The target, a DUF4878 domain-containing protein from Psychrobacter: MNHLKKLAAIALLTPLFVACSNAPSESTVEGLIEAQYEQANSMMDDAMANAGNDEMAKAMSGMMEGMMPKLEGVENINCDTTEGDNTYMCTADITQTIAGTSRTNKTNFKVYQVNDEWVLGN

The starting binder, a 69-residue minibinder: NKKIFLRMVNQFLMLVARFGVDEEEFYAYKNEFRKIIKRLFAEDEEEAEEVARALERLFRRAERIFRRQ

Modelled complex:
């Protein structure tokens, strides 16, 4: 009685090579976006520090400060490999407030590594 | 102070071009800034025109970034 020949040893699915372990983390990507907004605020502050104190300079600064985009959140970050080892095409849903009105838009951007530092691309 | 105004506008445009608003809103900002120029520089029409031309240059640069998305 040879009822037992089917021990099909299945699949040795070997493991698991994590092919994209070099991708930027979600927190890295969010931090890069946050830094862009912080840089813009810093440049606005520098411009205002160099403005005179007359009424026009104050009006201009107050109006532009009220209009400056405010980052409210970054969601659904997804990055995929692209050409090259250290460049990724990313998407994210970015919520920002401009002049008191909030909007969320899906945007595409590159992230790549230069000298071990992650950088937003164009 | 036209230089300071244009620096502030440039920072605004770089953010909205890179991280997105919809296309209608992006192009509407040019008209909004033209209205602001008329109010801020109302007493010197020649300066207002100079600032408007500089705004156009900034907007074209931001537009290139916006269209790459």
């Amino acid at each position: 009685m040879n009822h037992l020949k089917k021990l099909a040893a299945i699949a040795l699915l070997t493991p698991l090579f994590v092919a994209c372990s070099n991708a930027p983390s979600e927190s890295t990507v969010e931090g890069l976006i946050e830094a862009q907004y912080e840089q813009a605020n810093s440049m606005m502050d520098d411009a205002m520090a160099n403005a005179g104190n007359d009424e026009m300079a104050k009006a201009m600064s107050g109006m532009m400060e009220g209009m400056m985009p405010k980052l409210e959140g970054v969601e659904n970050i997804n990055c995929d490999t692209t050409e090259g080892d250290n460049t990724y095409m990313c998407t994210a849903d970015i919520t920002q407030t401009i002049a008191g009105t909030s909007r969320t838009n899906k945007t595409n951007f590159k992230v790549y590594q230069v000298n071990d530092e992650w950088v937003l691309g164009n | 102070n036209k230089k300071i105004f244009l620096r502030m506008v440039n920072q605004f445009l770089m953010l909205v071009a890179r991280f997105g608003v919809d296309e209608e809103e992006f192009y509407a900002y040019k008209n909004e800034f033209r209205k602001i120029i008329k109010r801020l520089f109302a007493e010197d029409e020649e300066e207002a025109e100079e600032v408007a031309r500089a705004l156009e240059r900034l907007f074209r640069r931001a537009e290139r970034i916006f269209r790459r998305q």

The site has a helical side rich in methionine, including target Met43, Met44, Met60, Met64 and Met67. Beside it, target Ile33, Tyr37, Ile94 and Leu120 form a hydrophobic patch where helix meets strands, bordered by polar Gln36, Gln96, Arg103 and Asn122. The binder lays its first helix across the site, with its second alongside. All structures and binding effects described here are computed, not observed.

## Design 1: Phe19Asp/Asp22Ala

Phe19Asp/Asp22Ala seems, in the model, to hurt binding badly. Binder Phe19 had filled the hydrophobic patch, whereas Asp22 only grazed target Asn105. The variant cannot be placed reliably, plausibly because a carboxylate is costly to bury where an aromatic ring sat. The starting design remains the running best.

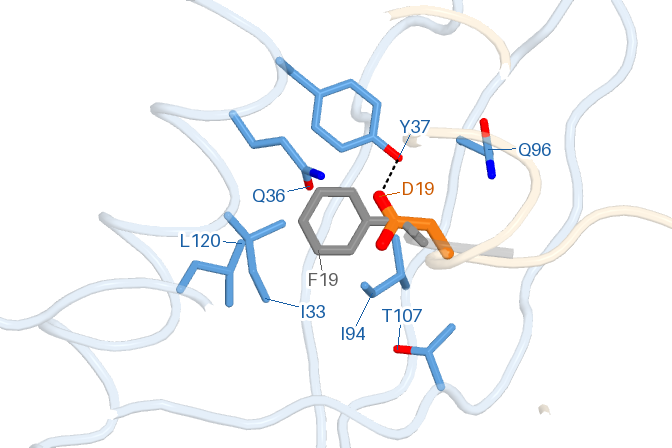
Phe19Asp near target Ile33, Tyr37, Ile94 and Leu120, with the old side chain gray, the new one orange and target residues blue. Only one of the repeated predictions is pictured each time, with dashes for its possible hydrogen bonds; only those that persist from model to model count as bonds in the text.

## Design 2: Val9Asp/Gln11Glu/Phe12Gly/Glu25Arg

Predicted affinity falls steeply with Val9Asp/Gln11Glu/Phe12Gly/Glu25Arg, and no dependable pose emerges. Glycine removes the binder ring that lay against target Met67, Pro69 and Ile98. Arginine at binder position 25 puts a like charge where glutamate paired with target Arg103. Either could contribute.

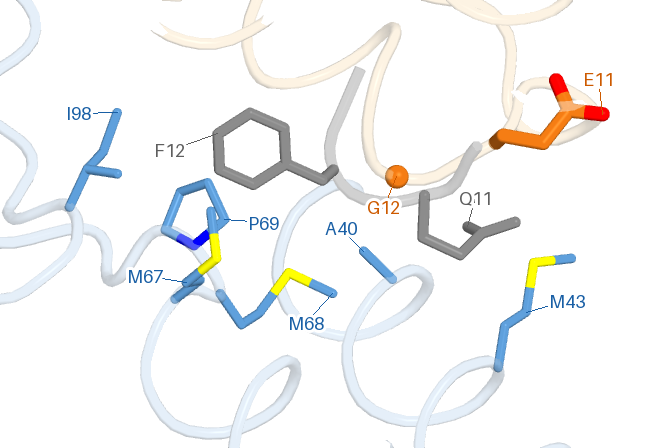
Phe12Gly and Gln11Glu, laid onto the earlier pose, near target Met43, Met67, Pro69 and Ile98.

## Design 3: Gln11Trp/Phe12Tyr

With Gln11Trp/Phe12Tyr, the binder is expected to bind less tightly. Its Trp11 keeps target Met43 and adds Gln39, while its Tyr12 hydrogen-bonds to the backbone of target Met64 but leaves Ile98. Other first-helix contacts with target Ala40, Met48 and Ala51 disappear, so local gains may come at the price of a shifted helix.

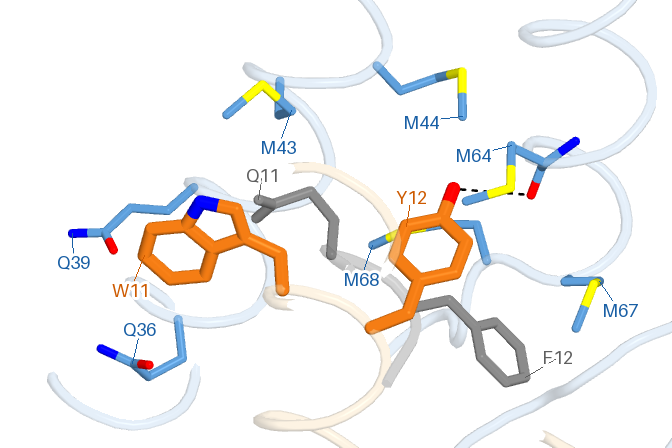
Phe12Tyr and Gln11Trp near target Gln39, Met43, Met64 and Met67.

## Design 4: Gln11Gly/Arg18Ala

Gln11Gly/Arg18Ala is predicted to destabilize the complex. Binder Arg18 had hydrogen-bonded to target Gln36, Asn122 and the Gly121 backbone, which alanine's methyl group cannot do. Glycine at binder position 11 gives up target Met43 and may also weaken the helix.

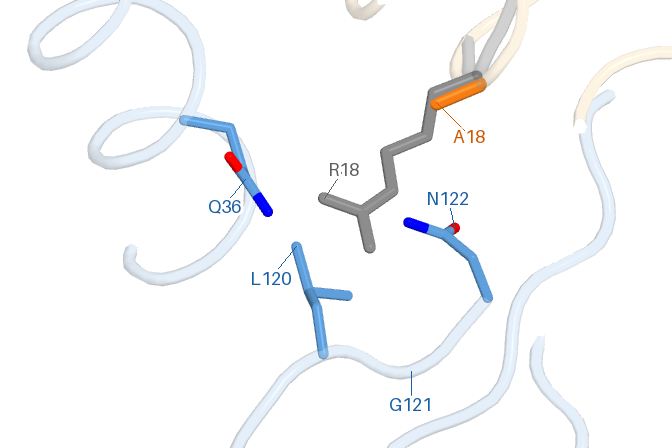
Arg18Ala near target Gln36, Gly121 and Asn122.

## Design 5: Phe19Ser/Glu25Asp

With Phe19Ser/Glu25Asp, the binder's modelled hold loosens greatly. Binder Asp25 preserves the salt bridge to target Arg103, which points suspicion at position 19. Serine there finds a hydrogen bond to target Gln96 but vacates the hydrophobic patch, apparently a poor exchange.

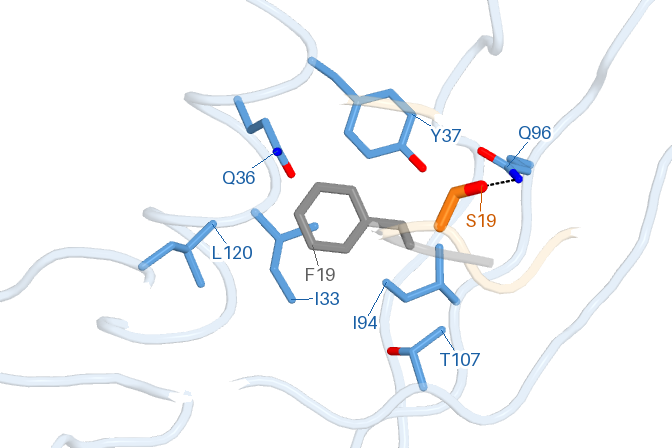
Phe19Ser near target Tyr37, Ile94, Gln96 and Leu120.

## Design 6: Phe5Tyr/Arg7Ser/Phe19Leu/Leu40Lys

The prediction for Phe5Tyr/Arg7Ser/Phe19Leu/Leu40Lys is a large loss. The contacts explain little: binder Leu19 meets the same patch as phenylalanine, Tyr5 and Lys40 still touch target Met60, and Ser7 forfeits only a glancing contact. The lysine's charge beside a methionine is one possible cost.

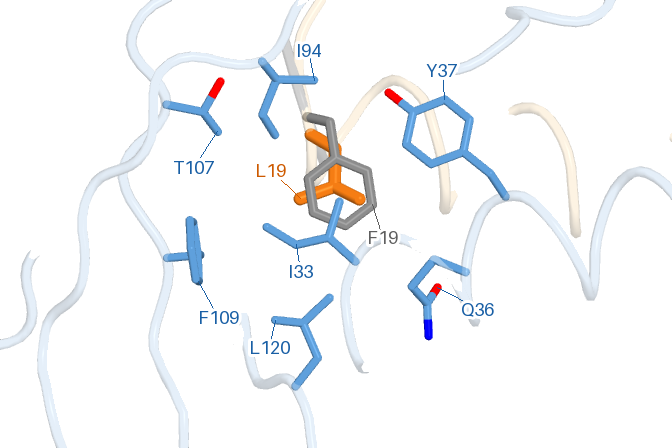
Phe19Leu near target Ile33, Tyr37, Ile94 and Leu120.

## Design 7: Leu15Ile/Phe19Met

Leu15Ile/Phe19Met seems, in the model, to help binding. Binder Ile15 keeps target Tyr37 and Pro69 and trades Ala40 for Gln36. Binder Met19 retains target Ile33, Tyr37 and Ile94, releases Gln36 and Leu120, and reaches Phe109. A flexible nonpolar chain may fit this patch better than a rigid ring, though the two mutations cannot be separated. Both are carried forward in the new running best.

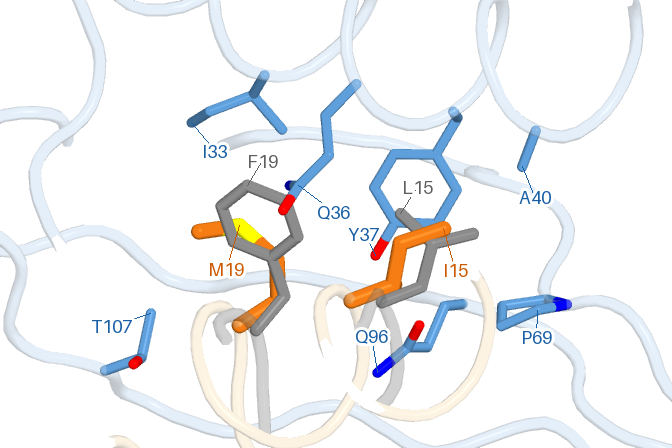
Phe19Met and Leu15Ile near target Ile33, Gln36, Tyr37 and Pro69.

## Design 8: Ile15Glu/Arg18Tyr/Tyr29Asp/Leu40Phe

Predicted affinity drops sharply with Ile15Glu/Arg18Tyr/Tyr29Asp/Leu40Phe, leaving the pose uncertain. Acids replace binder side chains that lay against target Tyr37, Pro69 and Ile98, all poor partners for a buried charge. The binder also loses its hydrogen-bonding arginine and presents a larger side chain to target Met60 and Met63.

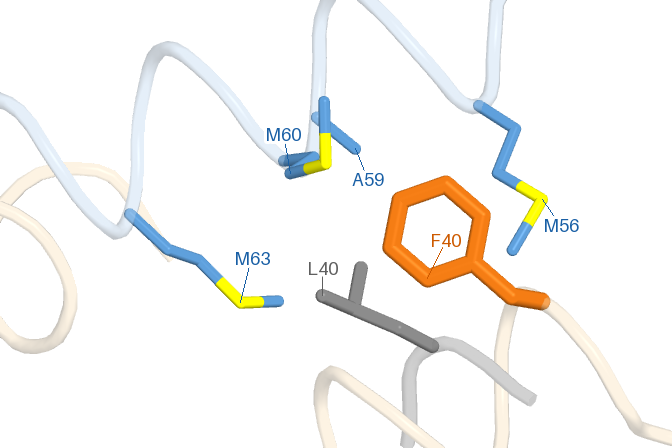
Leu40Phe, laid onto the earlier pose, near target Ala59, Met60 and Met63.

## Design 9: Ile15Tyr/Val21Leu

With Ile15Tyr/Val21Leu, the binder is expected to bind far less tightly. Its Tyr15 hydrogen-bonds to the backbone of target Gln36 and Ala40 but abandons Tyr37 and Pro69, and its Met8 loses target Met44. Binder position 21 stays marginal, so the likelier cause is a ring too large for isoleucine's place.

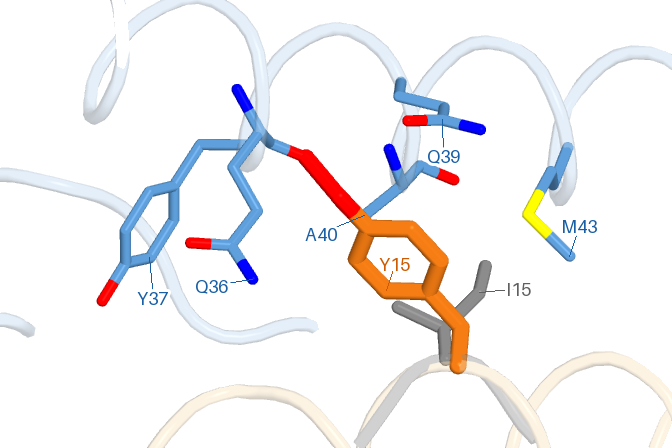
Ile15Tyr, with the old binder laid onto the new pose, near target Gln36, Tyr37 and Ala40.

## Design 10: Met8Ile/Arg18Asn

Met8Ile/Arg18Asn is predicted to destabilize the complex severely. Binder Ile8 keeps target Met44 and Met64, losing Ala47. Binder Asn18 is polar but seems too short to make arginine's hydrogen bonds to target Gln36 and Asn122, and this is the more conspicuous loss.

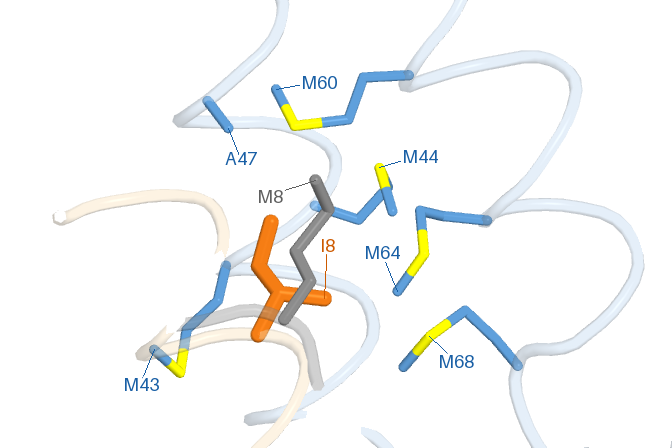
Met8Ile near target Met44, Ala47 and Met64.

## Design 11: Val9His/Gly20Ile/Phe33Tyr/Leu40Ile

With Val9His/Gly20Ile/Phe33Tyr/Leu40Ile, the modelled hold becomes much looser, and the binder has no reliable placement. Its Gly20 sits in a loop and had made a backbone hydrogen bond to target Gln96; a branched residue may not tolerate that turn. Binder positions 33 and 40, which face target methionines, change too, so the cause is unresolved.

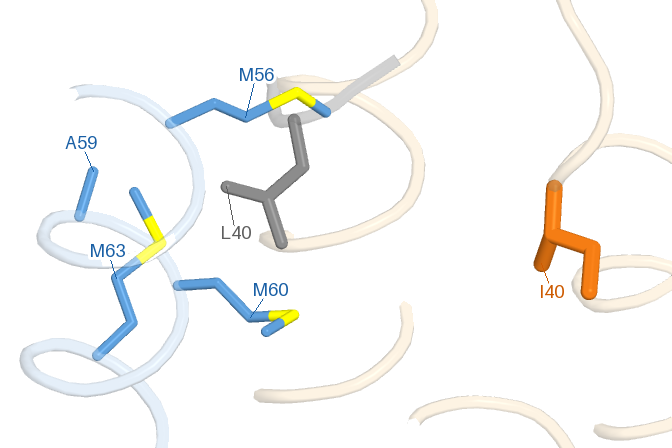
Leu40Ile, laid onto the earlier pose, near target Ala59, Met60 and Met63.

## Design 12: Met8Ile/Gln11Leu/Arg18Leu/Ile65Leu

The computed verdict on Met8Ile/Gln11Leu/Arg18Leu/Ile65Leu is a heavy loss, again without a trustworthy pose. Leucine at binder position 18 cannot replace the hydrogen bonds to target Gln36 and Asn122. Position 11, beside target Ala40 and Met43, also becomes nonpolar, and the extra hydrophobicity evidently does not compensate.

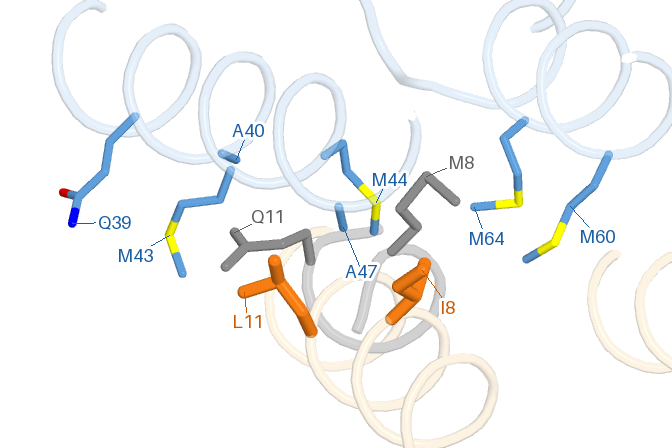
Met8Ile and Gln11Leu near target Ala40, Met43, Met44 and Met64.

## Design 13: Met19Gly/Val21Ala/Phe41Met/Ile65Asn

Met19Gly/Val21Ala/Phe41Met/Ile65Asn appears to hurt predicted binding badly. Binder Gly19 makes a backbone hydrogen bond to target Asn105 but has no side chain for the hydrophobic patch, probably the main cost. Binder positions 41 and 65 also let go of target Met56 and Asn122, respectively.

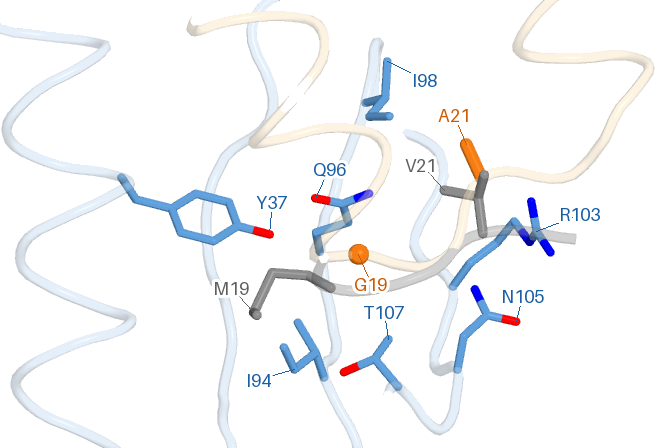
Met19Gly and Val21Ala near target Tyr37, Ile94, Arg103 and Asn105.

## Design 14: Arg7Pro/Arg18Trp

Computed affinity is far lower with Arg7Pro/Arg18Trp. Binder Trp18 rests against target Gln36, Leu120 and Asn122 without arginine's hydrogen bonds, suggesting that bulk is no substitute. Binder Pro7 retains only a trace of contact with target Met43 and may distort the first helix.

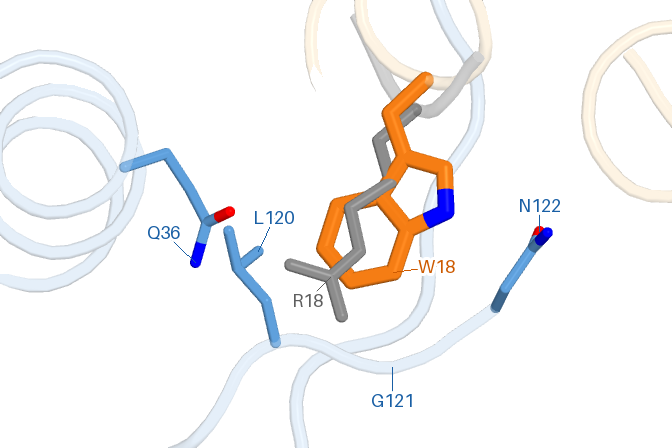
Arg18Trp near target Gln36, Leu120 and Asn122.

## Design 15: Phe5Tyr/Leu40Met

With Phe5Tyr/Leu40Met, the binder is expected to bind about as tightly. Its Tyr5 meets target Met60 and Met64 as phenylalanine did, and its Met40 keeps target Met60 and Met63 while trading Ala59 for Met56. This surface seems to accept similar hydrophobic shapes. Design 7 remains the running best.

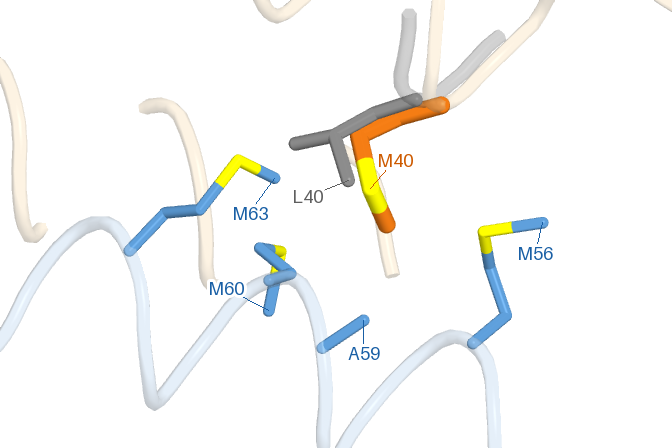
Leu40Met near target Met56, Ala59, Met60 and Met63.

## Design 16: Phe41Val/Arg68Ile

Phe41Val/Arg68Ile greatly destabilizes the modelled complex. Binder Val41 still touches target Met56, and Arg68 had only brushed target Asn122, so local contacts hardly account for it. The effect may be indirect: binder Ile4 leaves target Met60, and binder Arg18 loses its hydrogen bond to target Gln36.

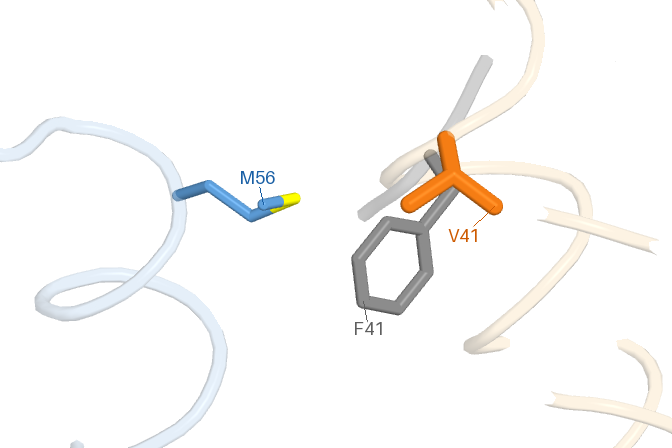
Phe41Val beside target Met56.

## Design 17: Met8Ile/Phe12Tyr/Val21Ala/Ala28Tyr

With Met8Ile/Phe12Tyr/Val21Ala/Ala28Tyr, the predicted hold tightens. Binder Tyr12 keeps target Met67, Met68 and Pro69, adds Ala40 and Met64, and hydrogen-bonds to the Met64 backbone. It leaves target Ile98, but binder Tyr28 now covers Ile98 and Ala99, where alanine had no lasting contact. Binder Ile8 retains target Met44 and Met64, and Ala21 remains peripheral.

The tyrosines may complement each other, since Design 3 had Tyr12 without Tyr28 and fared worse, but no mutation is tested alone. All four are carried forward in the new running best.

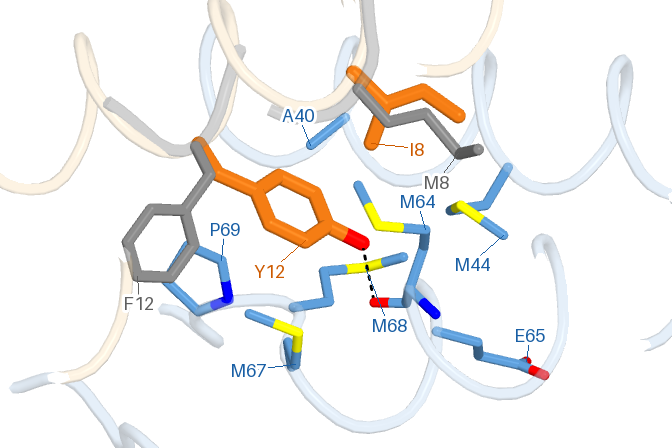
Phe12Tyr and Met8Ile near target Ala40, Met44, Met64, Met67 and Pro69.

## Design 18: Ile4Leu/Val9Trp/Ile15His/Glu25Gln

The prediction for Ile4Leu/Val9Trp/Ile15His/Glu25Gln is a large loss. Binder His15 keeps isoleucine's neighbours but puts a polar ring against target Tyr37 and Pro69. Binder Gln25 gives up its salt bridge to target Arg103, although binder Glu24 forms one instead. Binder Trp9 reaches target Met64, perhaps displacing binder Phe5 and Ile8, which both lose it.

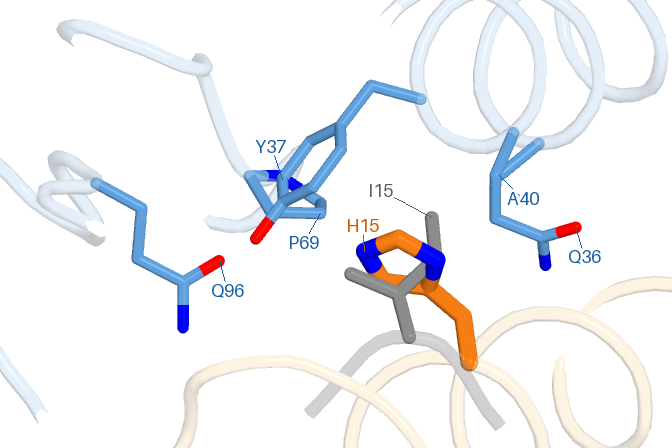
Ile15His near target Gln36, Tyr37, Ala40 and Pro69.

## Design 19: Ala21Lys/Ile36Phe

Ala21Lys/Ile36Phe seems, in the model, to hurt binding. Both side chains gain contacts: binder Lys21 with target Asn105 and Thr107, and binder Phe36 with target Ala59 and Met60 as well as Met63. However, binder Ile4, Val16 and Gly20 lose target Met60, Pro69 and Asn105, respectively, suggesting that the added bulk unseats the first helix and its loop.

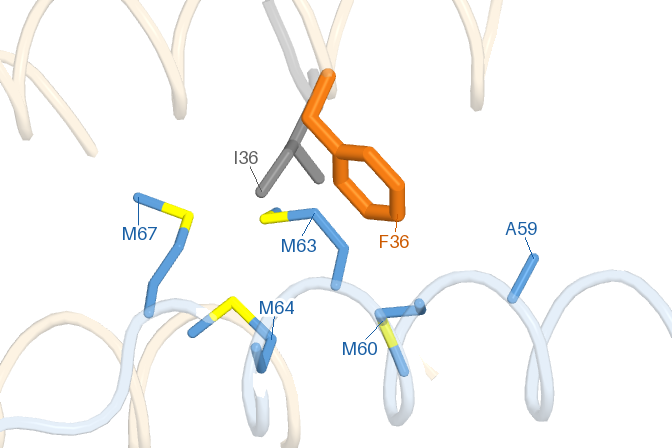
Ile36Phe near target Ala59, Met60 and Met63.

## What the predictions favor

The overall best is Design 17, which carries Met8Ile/Phe12Tyr/Leu15Ile/Phe19Met/Val21Ala/Ala28Tyr. It has a confidently modelled interface and is predicted to bind far better than the starting design.

Its sequence: NKKIFLRIVNQYLMIVARMGADEEEFYYYKNEFRKIIKRLFAEDEEEAEEVARALERLFRRAERIFRRQ

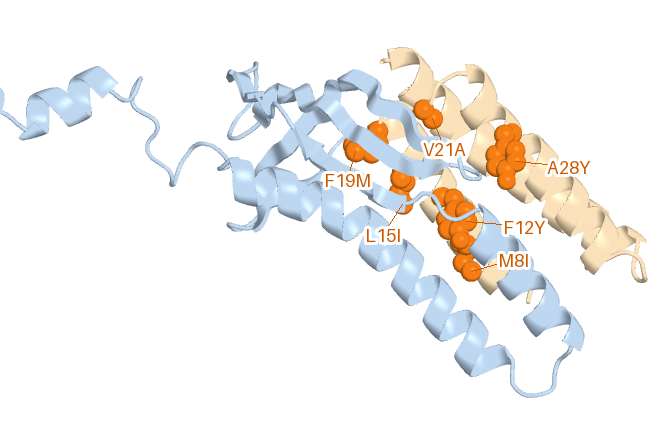
The final complex, with the target pale blue, the binder pale orange and side chains that differ from the start as orange spheres.

The predictions favor a first helix with closely fitted hydrophobic side chains. Binder position 19 suits methionine, reaching target Ile33, Tyr37, Ile94 and Phe109. Position 15 suits a compact aliphatic residue such as isoleucine against target Tyr37 and Pro69. Position 12 suits an aromatic ring, with tyrosine adding a hydrogen bond to the target's Met64 backbone. Binder positions 4, 5, 8, 33, 36 and 40 cover the target's methionines with nonpolar groups, and Tyr28 extends the cover to target Ile98.

At the polar border, the models favor binder Arg18 bonding to target Gln36 and Asn122, and an acid facing target Arg103. Every design that replaces Arg18 fares worse, though each has other mutations too.

The predictions argue against charged or tiny residues at binder position 19, charge or bulky rings at 15, and proline within the first helix. They also discourage larger side chains whose new contacts come at the expense of those already seating that helix.